The surface covered by this antibody Fv is almost entirely helical, a patch of aromatic and aliphatic side chains interspersed with acidic and polar ones. It belongs to a NifU family protein from Oscillibacter, of which the sequence shown may be a single domain. All structures and effects on binding described here are inferred by computation, not observed in experiments.

Target sequence: MEKRVKDLIAEINSFTSEGGFSVKFIALTAENVVKLRLEGPEVAAAQATMKSVIEQMAKTYMPEISGLEFV

Starting Fv: VH: EVQLVESGGGLVQPGGSLRLSCAASGFTISDDVMHWVRQAPGKGLEWVASIFVPLGWTYYADSVKGRFTISADTSKNTAYLQMNSLRAEDTAVYYCARDDNPGGNPLTGAFAYWGQGTLVTVSS VL: DIQMTQSPSSLSASVGDRVTITCRASQSGIILVAWYQQKPGKAPKLLIYSDSNLQSGVPSRFSGSRSGTDFTLTISSLQPEDFATYYCQQHSFSLYTFGQGTKVEIK

Modelled complex:
Amino acid sequence: MEKRVKDLIAEINSFTSEGGFSVKFIALTAENVVKLRLEGPEVAAAQATMKSVIEQMAKTYMPEISGLEFV
Amino acid sequence: EVQLVESGGGLVQPGGSLRLSCAASGFTISDDVMHWVRQAPGKGLEWVASIFVPLGWTYYADSVKGRFTISADTSKNTAYLQMNSLRAEDTAVYYCARDDNPGGNPLTGAFAYWGQGTLVTVSS
Amino acid sequence: DIQMTQSPSSLSASVGDRVTITCRASQSGIILVAWYQQKPGKAPKLLIYSDSNLQSGVPSRFSGSRSGTDFTLTISSLQPEDFATYYCQQHSFSLYTFGQGTKVEIK
Repeated sequence: MEKRVKDLIAEINSFTSEGGFSVKFIALTAENVVKLRLEGPEVAAAQATMKSVIEQMAKTYMPEISGLEFV
Repeated sequence: EVQLVESGGGLVQPGGSLRLSCAASGFTISDDVMHWVRQAPGKGLEWVASIFVPLGWTYYADSVKGRFTISADTSKNTAYLQMNSLRAEDTAVYYCARDDNPGGNPLTGAFAYWGQGTLVTVSS
Repeated sequence: DIQMTQSPSSLSASVGDRVTITCRASQSGIILVAWYQQKPGKAPKLLIYSDSNLQSGVPSRFSGSRSGTDFTLTISSLQPEDFATYYCQQHSFSLYTFGQGTKVEIK
């Protein structure tokens, strides 16, 4: 489970790095919630769009995770 | 009804430039990923470029990187492909395409809508 | 980075035959595969998305499956309108790769 989560995050970063964003793996909880840190430009609209895109990427490619949490 | 209409193809000499347009109708491109895919005569499909329109992020196949530029104008609901330093191997029908999966999510990468294509011929 | 090797490059079949086309990804990873049908002079038509989901309006004789890095398109009973070229396509967020195509011809 954790290895596939790290693979997913690597693919997310291949997409998001175009805009100067970086996604870091923080933890995988016992409930299969993935904790992430989004780093990058502090433009509020871009931050919100990027979090939404990351949530959609995770849901589409790894539906077995129960949720995402940005820390 | 969703439609994509390409235009701007034609005959051009090697080293020349051409700009393709993809006019979208039936919805707005501002939330989408738009794509260009080409097909050389008698050959298979080759992805060329994509643009994540909400943030203007662009992605290119290695074969066109540095020569082609994808862009979008949301006020005209149109995507573009600027092609520079054209080569004979760029000769192809160029399609624009759009993802349409459940939820309108560009993340499946499946191209449900295609234009009719526009022919680009690079020849001396 | 990820290449899709599609096989066979062509096949001959009769109406009613079961047809199987395979794509192999060069490495494992977080990818999804789509399948397209193309007839001469026409744009491709999406058949299957996300490995196994049937696109709206596509007949149920088309199905897709995945086993590891092998992806398969199956036509359970070939119809006259199914003679065409078929492409697989992978997506890994920022890159897209098509297989070389499979031409399905009348035997």

Binder residues are marked HC for the heavy chain or LC for the light chain, and are numbered sequentially along each chain, not by an antibody convention. Residues with neither mark belong to the target. At the outset, CDR-H2 lies over Phe15, Glu18 and Thr49, CDR-H3 meets Gln56 and Met57, and the light chain reaches Glu11 and Tyr61. Each mutant is built on, and compared with, the baseline, meaning the best design so far.

The first mutant is HC N105D + HC L107F + LC F93P. In CDR-H3, HC Asn105 hydrogen-bonds to Gln56, while HC Leu107 packs against Gln56 and Met57 and bonds through its backbone to Tyr61. In CDR-L3, LC Phe93 rests on Glu11. The combination is favored by the calculation and becomes the baseline. HC Asp105 touches Gln56 without the hydrogen bond, HC Phe107 meets Phe15 and keeps the backbone bond, and LC Pro93 nestles among Glu11, Ile12, Met57 and Tyr61. Nearby, LC Leu32 reaches Thr60 and the LC Ser92 backbone bonds to Tyr61. Closer nonpolar packing may explain the gain, but no single mutation can be credited.

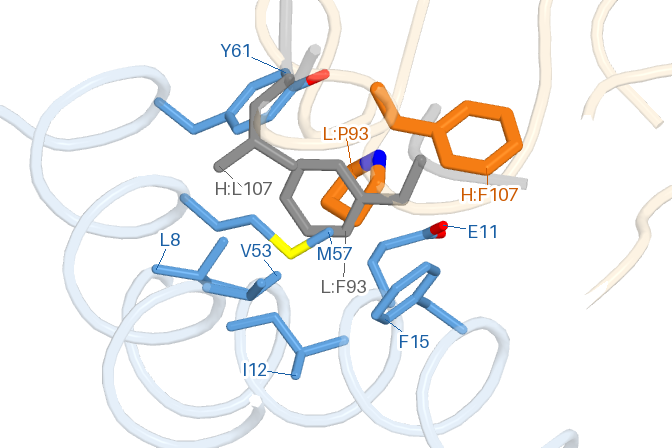
LC F93P and HC L107F near Glu11, Phe15, Met57 and Tyr61, with old side chains gray, new ones orange and target residues blue. Here and below, any dashes link polar atoms that lie close in one sampled model; the text follows the consensus of the predictions, so the two can differ.

HC Y59Q replaces a CDR-H2 tyrosine that packs against Phe15 and Glu18 and hydrogen-bonds to the Phe15 backbone. The mutation is predicted to weaken binding. Glutamine still touches Phe15 but loses both the bond and Glu18, and contacts shift elsewhere in the interface. A rigid ring probably supplies packing and positions a donor in a way that a flexible amide cannot.

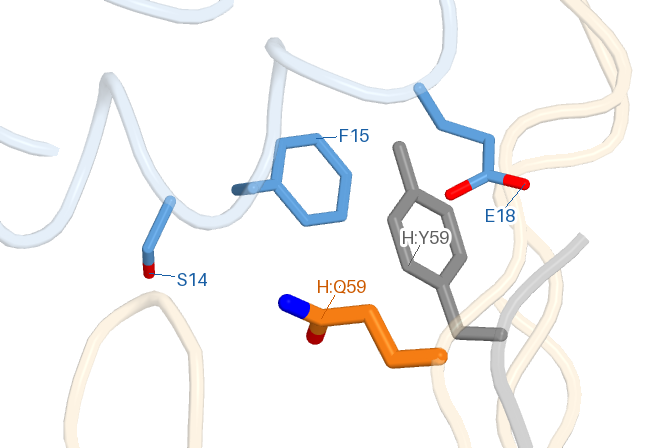
HC Y59Q beside Ser14, Phe15 and Glu18.

The neighboring HC Thr58, which only grazes Glu18, is changed in HC T58I. The calculation strongly disfavors this mutant. Isoleucine makes the same marginal contact, so the interface offers no explanation for so large an effect.

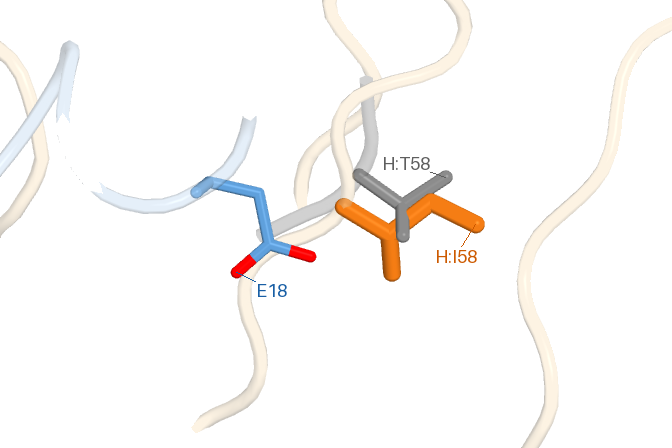
HC T58I near Glu18.

HC T58N exchanges that lightly engaged threonine for a polar amide. It too is disfavored, though less severely, and contact with Glu18 remains minimal. Isoleucine keeps threonine's branching and asparagine its polarity, so both properties may be needed, perhaps to support the shape of CDR-H2.

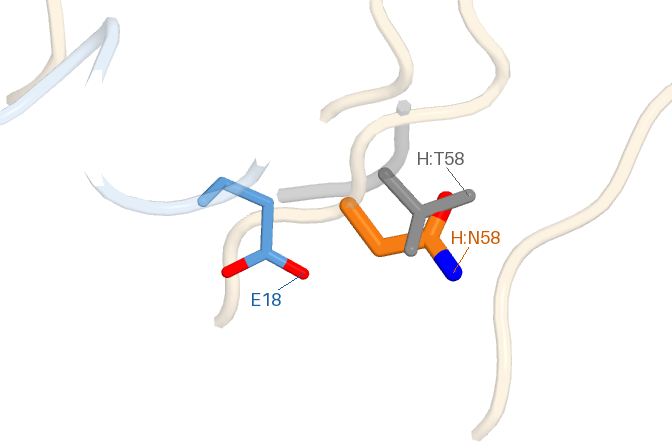
HC T58N near Glu18.

LC P93Y puts an aromatic residue where proline contacts Glu11, Ile12, Met57 and Tyr61. Weaker binding is predicted. Tyrosine retains Met57 and Tyr61 and reaches Phe15, but gives up Glu11 and Ile12, and LC Ile30 also loses Glu11. The compact proline seems to fit this site better, and may also restrain the loop.

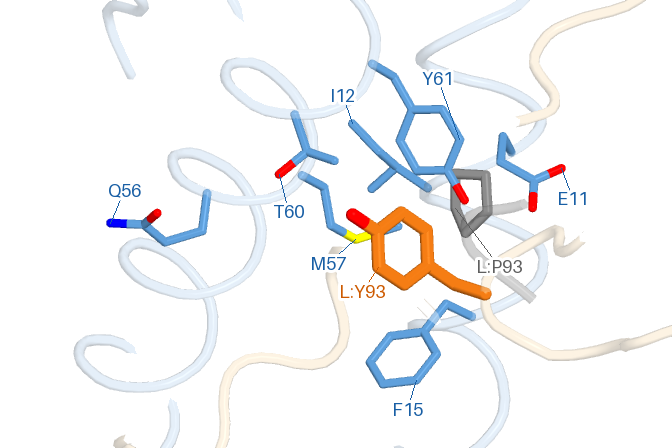
LC P93Y among Glu11, Ile12, Phe15, Met57 and Tyr61.

HC W57F alters a CDR-H2 tryptophan that spreads across Phe15, Thr16, Glu18, Gly19, Phe21 and Met50. This mutation is predicted to strengthen binding and joins the baseline. Phenylalanine keeps all those partners except Thr16, while at Gln56, HC Pro106 takes over the contact from HC Asp105. The smaller ring may sit more comfortably in the site, although the contacts alone do not show why.

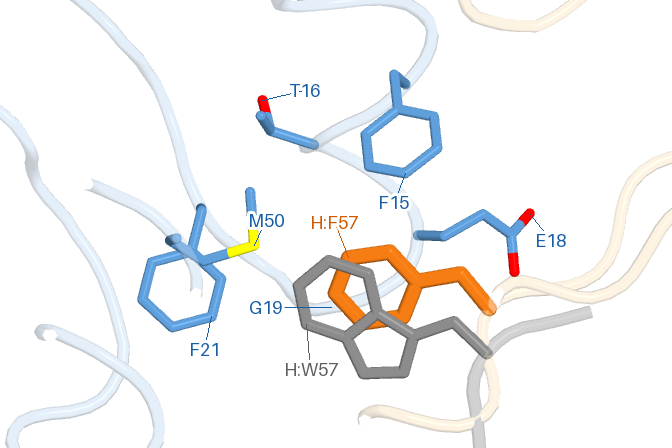
HC W57F against Phe15, Thr16, Glu18, Gly19, Phe21 and Met50.

LC S94T adds a methyl group to a serine that, in the current baseline, hydrogen-bonds to Ser14 and packs against Phe15. Predicted binding is essentially unchanged, and serine is kept. Threonine packs against both residues without the hydrogen bond, which suggests that modest packing can stand in for it.

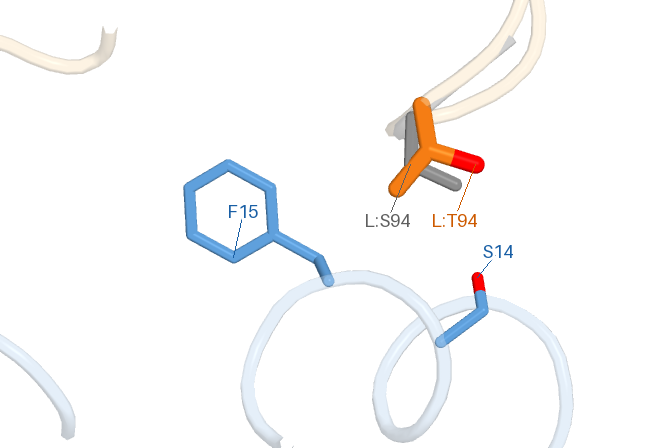
LC S94T beside Ser14 and Phe15.

In HC T58I + HC F107K + LC P93E, three positions change together. HC Thr58 lies at the fringe of Glu18, HC Phe107 now packs against Val53, Gln56 and Met57, and LC Pro93 against Glu11, Met57 and Tyr61. The mutant is strongly disfavored by the calculation, which finds no reliable bound arrangement. Placing charges in largely nonpolar sites, one of them beside the acidic Glu11, is plausibly costly. However, HC T58I is already damaging alone, so the contribution of the charges is unknown.

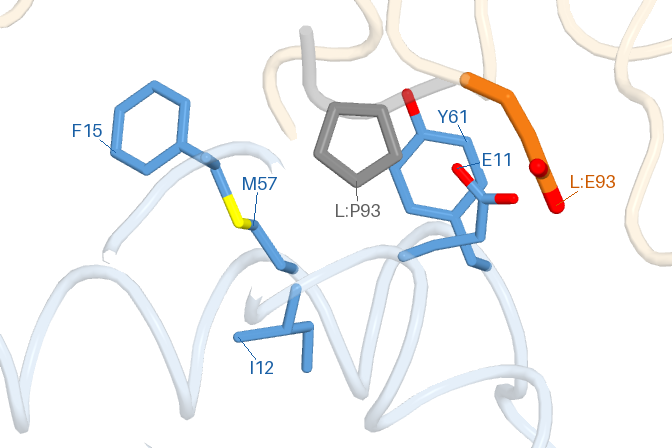
LC P93E near Glu11, Phe15, Met57 and Tyr61, with the mutant laid onto the earlier design's pose.

HC F107V shortens the side chain that covers Val53, Gln56 and Met57. The calculation disfavors the change. Valine holds only Gln56, and HC Pro106 loses its own contact with that residue. Valine is hydrophobic, but apparently too short to reach the nonpolar side chains of this helix.

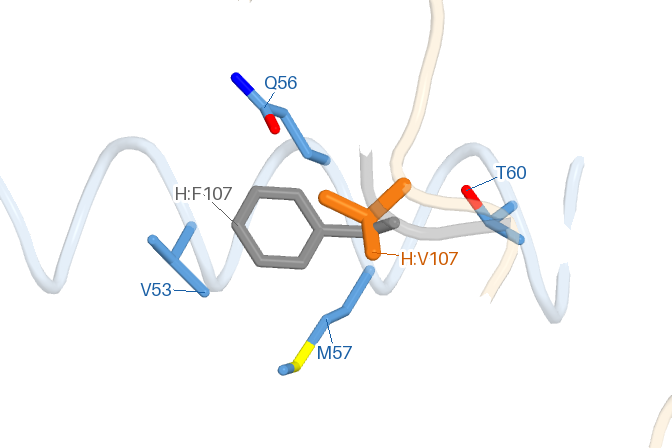
HC F107V facing Val53, Gln56, Met57 and Thr60.

The next mutant is HC F57G + HC Y59R + LC P93Y. HC Phe57 spans Phe15, Glu18, Gly19, Phe21 and Met50; HC Tyr59 packs against Phe15 and Glu18 and bonds to the Phe15 backbone; LC Pro93 touches Glu11, Met57 and Tyr61. Binding is predicted to weaken greatly, and no trustworthy pose emerges. Removing both rings from around Phe15 is a likely cause, but LC P93Y is unfavorable by itself, and the effects cannot be separated.

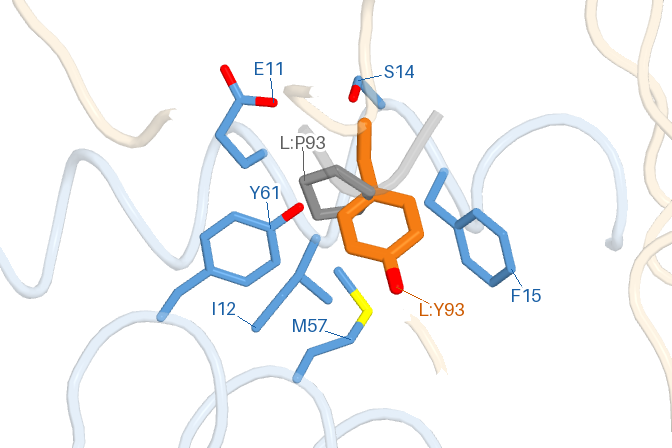
LC P93Y near Glu11, Ser14, Phe15, Met57 and Tyr61.

HC L55F enlarges a CDR-H2 leucine that rests on Ala46 and Thr49. The calculation is indifferent to the exchange, and leucine stays. Phenylalanine keeps those partners and adds Phe21 and Met50, but HC Phe52 loses Thr49. What one ring gains may be offset by its neighbor's loss, so wider contact need not improve a design.

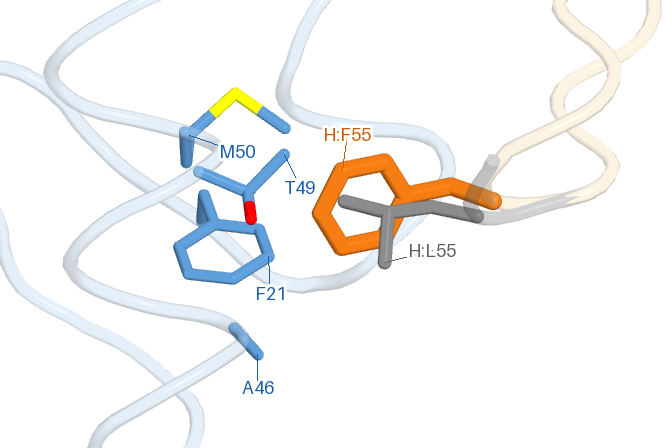
HC L55F beside Phe21, Ala46, Thr49 and Met50.

LC S94G removes the side chain that bonds to Ser14 and leans on Phe15. The result is a large predicted weakening of binding. Glycine scarcely reaches Phe15, and the backbone bond from LC Ser92 to Tyr61 disappears. Since threonine is tolerated without the Ser14 bond, the likelier causes are lost packing and a more flexible CDR-L3.

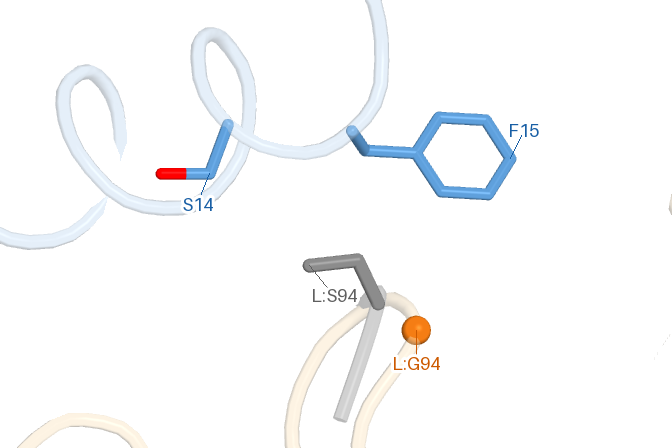
LC S94G beside Ser14 and Phe15.

HC F107H offers a smaller, polar ring in place of the phenylalanine on Val53, Gln56 and Met57. This mutant is disfavored by the calculation. Histidine makes a backbone hydrogen bond to Tyr61 but none of the former packing, and HC Pro106 again loses Gln56. Taken with valine, this suggests that the position needs both reach and nonpolar character.

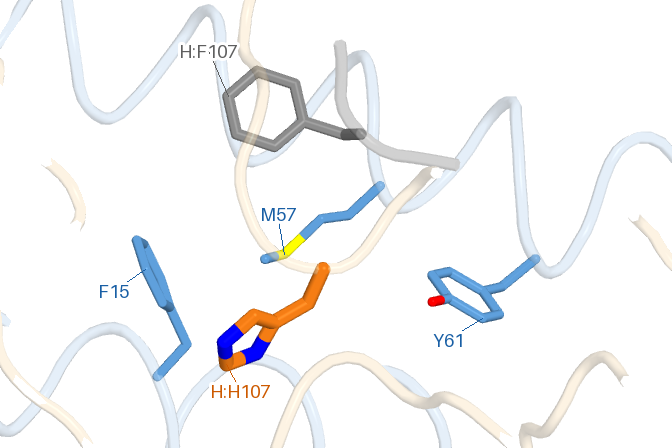
HC F107H near Phe15, Met57 and Tyr61, with the old binder laid onto the new pose.

HC F57A trims to a methyl group the ring that lies across Phe15, Glu18, Gly19, Phe21 and Met50. Much weaker binding is predicted. Alanine touches only Glu18, and LC Ser94 trades its bond to Ser14 for simple packing. Although phenylalanine improves on tryptophan, shrinking this far probably leaves the hydrophobic patch uncovered.

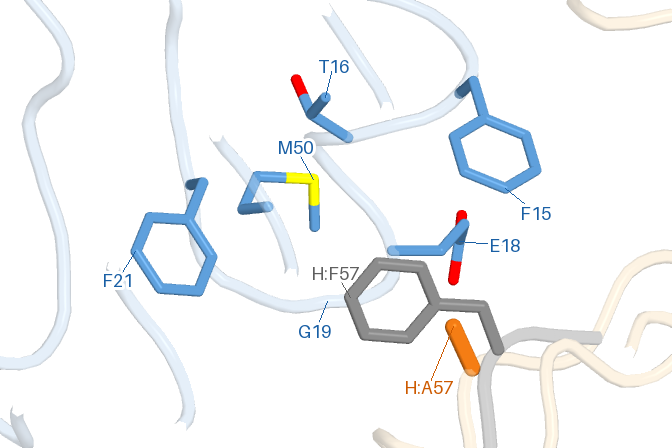
HC F57A opposite Phe15, Glu18, Gly19, Phe21 and Met50.

HC D105N restores the starting residue where aspartate now only brushes Gln56 and Thr60. The calculation favors it, and it becomes the baseline. Asparagine packs against Gln56 and hydrogen-bonds to both the Gln56 backbone and Thr60. The HC Gly104 backbone also bonds to Gln56, while HC Pro106 loses contact with it. Unlike a carboxylate, an amide can donate to a backbone carbonyl, which probably explains the gain. The first mutant may therefore have been favored in spite of its aspartate.

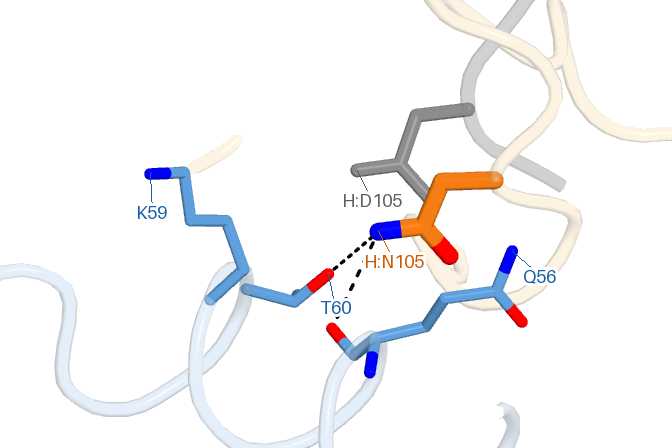
HC D105N near Gln56, Lys59 and Thr60.

LC H91L replaces a CDR-L3 histidine that both packs against Tyr61 and hydrogen-bonds to it. The mutation is predicted to weaken binding sharply. Leucine makes only glancing contact with Tyr61, and the backbone bond of HC Phe107 moves from Thr60 to Tyr61. An aliphatic side chain seems unable to replace a flat ring with a hydrogen-bonding edge.

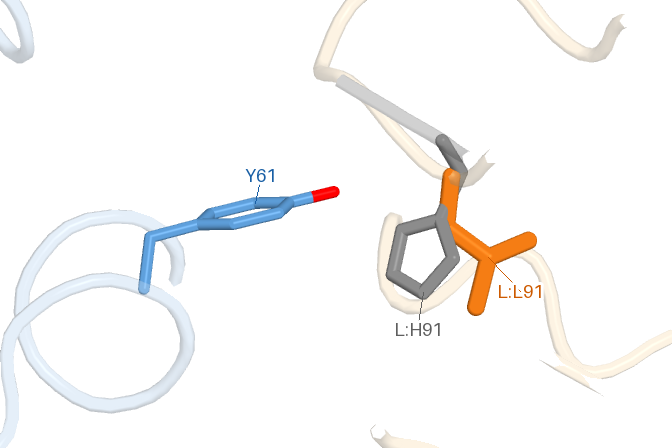
LC H91L beside Tyr61.

The best design overall is HC W57F + HC L107F + LC F93P, with HC Asn105 as it began. It is strongly favored over the starting Fv, and its interface is predicted with confidence.

Final Fv: VH: EVQLVESGGGLVQPGGSLRLSCAASGFTISDDVMHWVRQAPGKGLEWVASIFVPLGFTYYADSVKGRFTISADTSKNTAYLQMNSLRAEDTAVYYCARDDNPGGNPFTGAFAYWGQGTLVTVSS VL: DIQMTQSPSSLSASVGDRVTITCRASQSGIILVAWYQQKPGKAPKLLIYSDSNLQSGVPSRFSGSRSGTDFTLTISSLQPEDFATYYCQQHSPSLYTFGQGTKVEIK

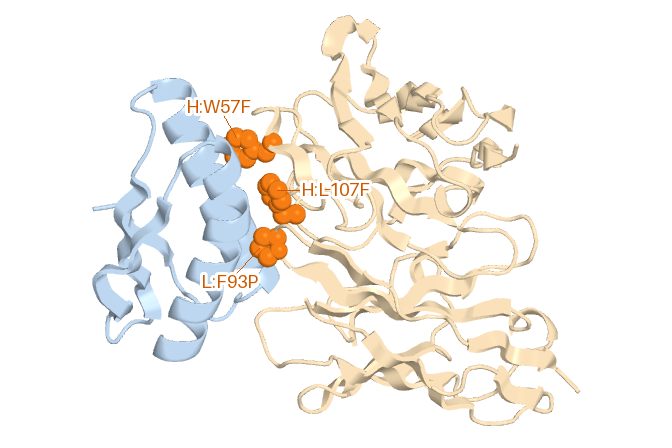
The final complex, with the target pale blue, the binder pale orange and side chains that differ from the start as orange spheres.

For this target, the predictions favor aromatic cover around Phe15 and well-placed hydrogen bonds along the helix from Gln56 to Tyr61. Phenylalanine is preferred at HC 57, over Phe15 and Met50, and at HC 107, over Phe15, Val53 and Met57. HC 59 favors tyrosine, which combines packing with a bond to the Phe15 backbone. Gln56 and Thr60 are best met by a neutral amide at HC 105, and Tyr61 by histidine at LC 91 with a compact proline at LC 93. HC Phe52, LC Ile30, LC Leu32 and LC Ser92 also contribute contacts, but are untested.

The predictions allow leucine or phenylalanine at HC 55, and serine or threonine at LC 94. They argue against stripping the side chain from HC 57 or LC 94, a short or polar residue at HC 107, aspartate at HC 105, tyrosine at LC 93, and giving up the hydrogen-bonding rings at HC 59 and LC 91. They also favor keeping threonine at HC 58, even though it hardly meets the target.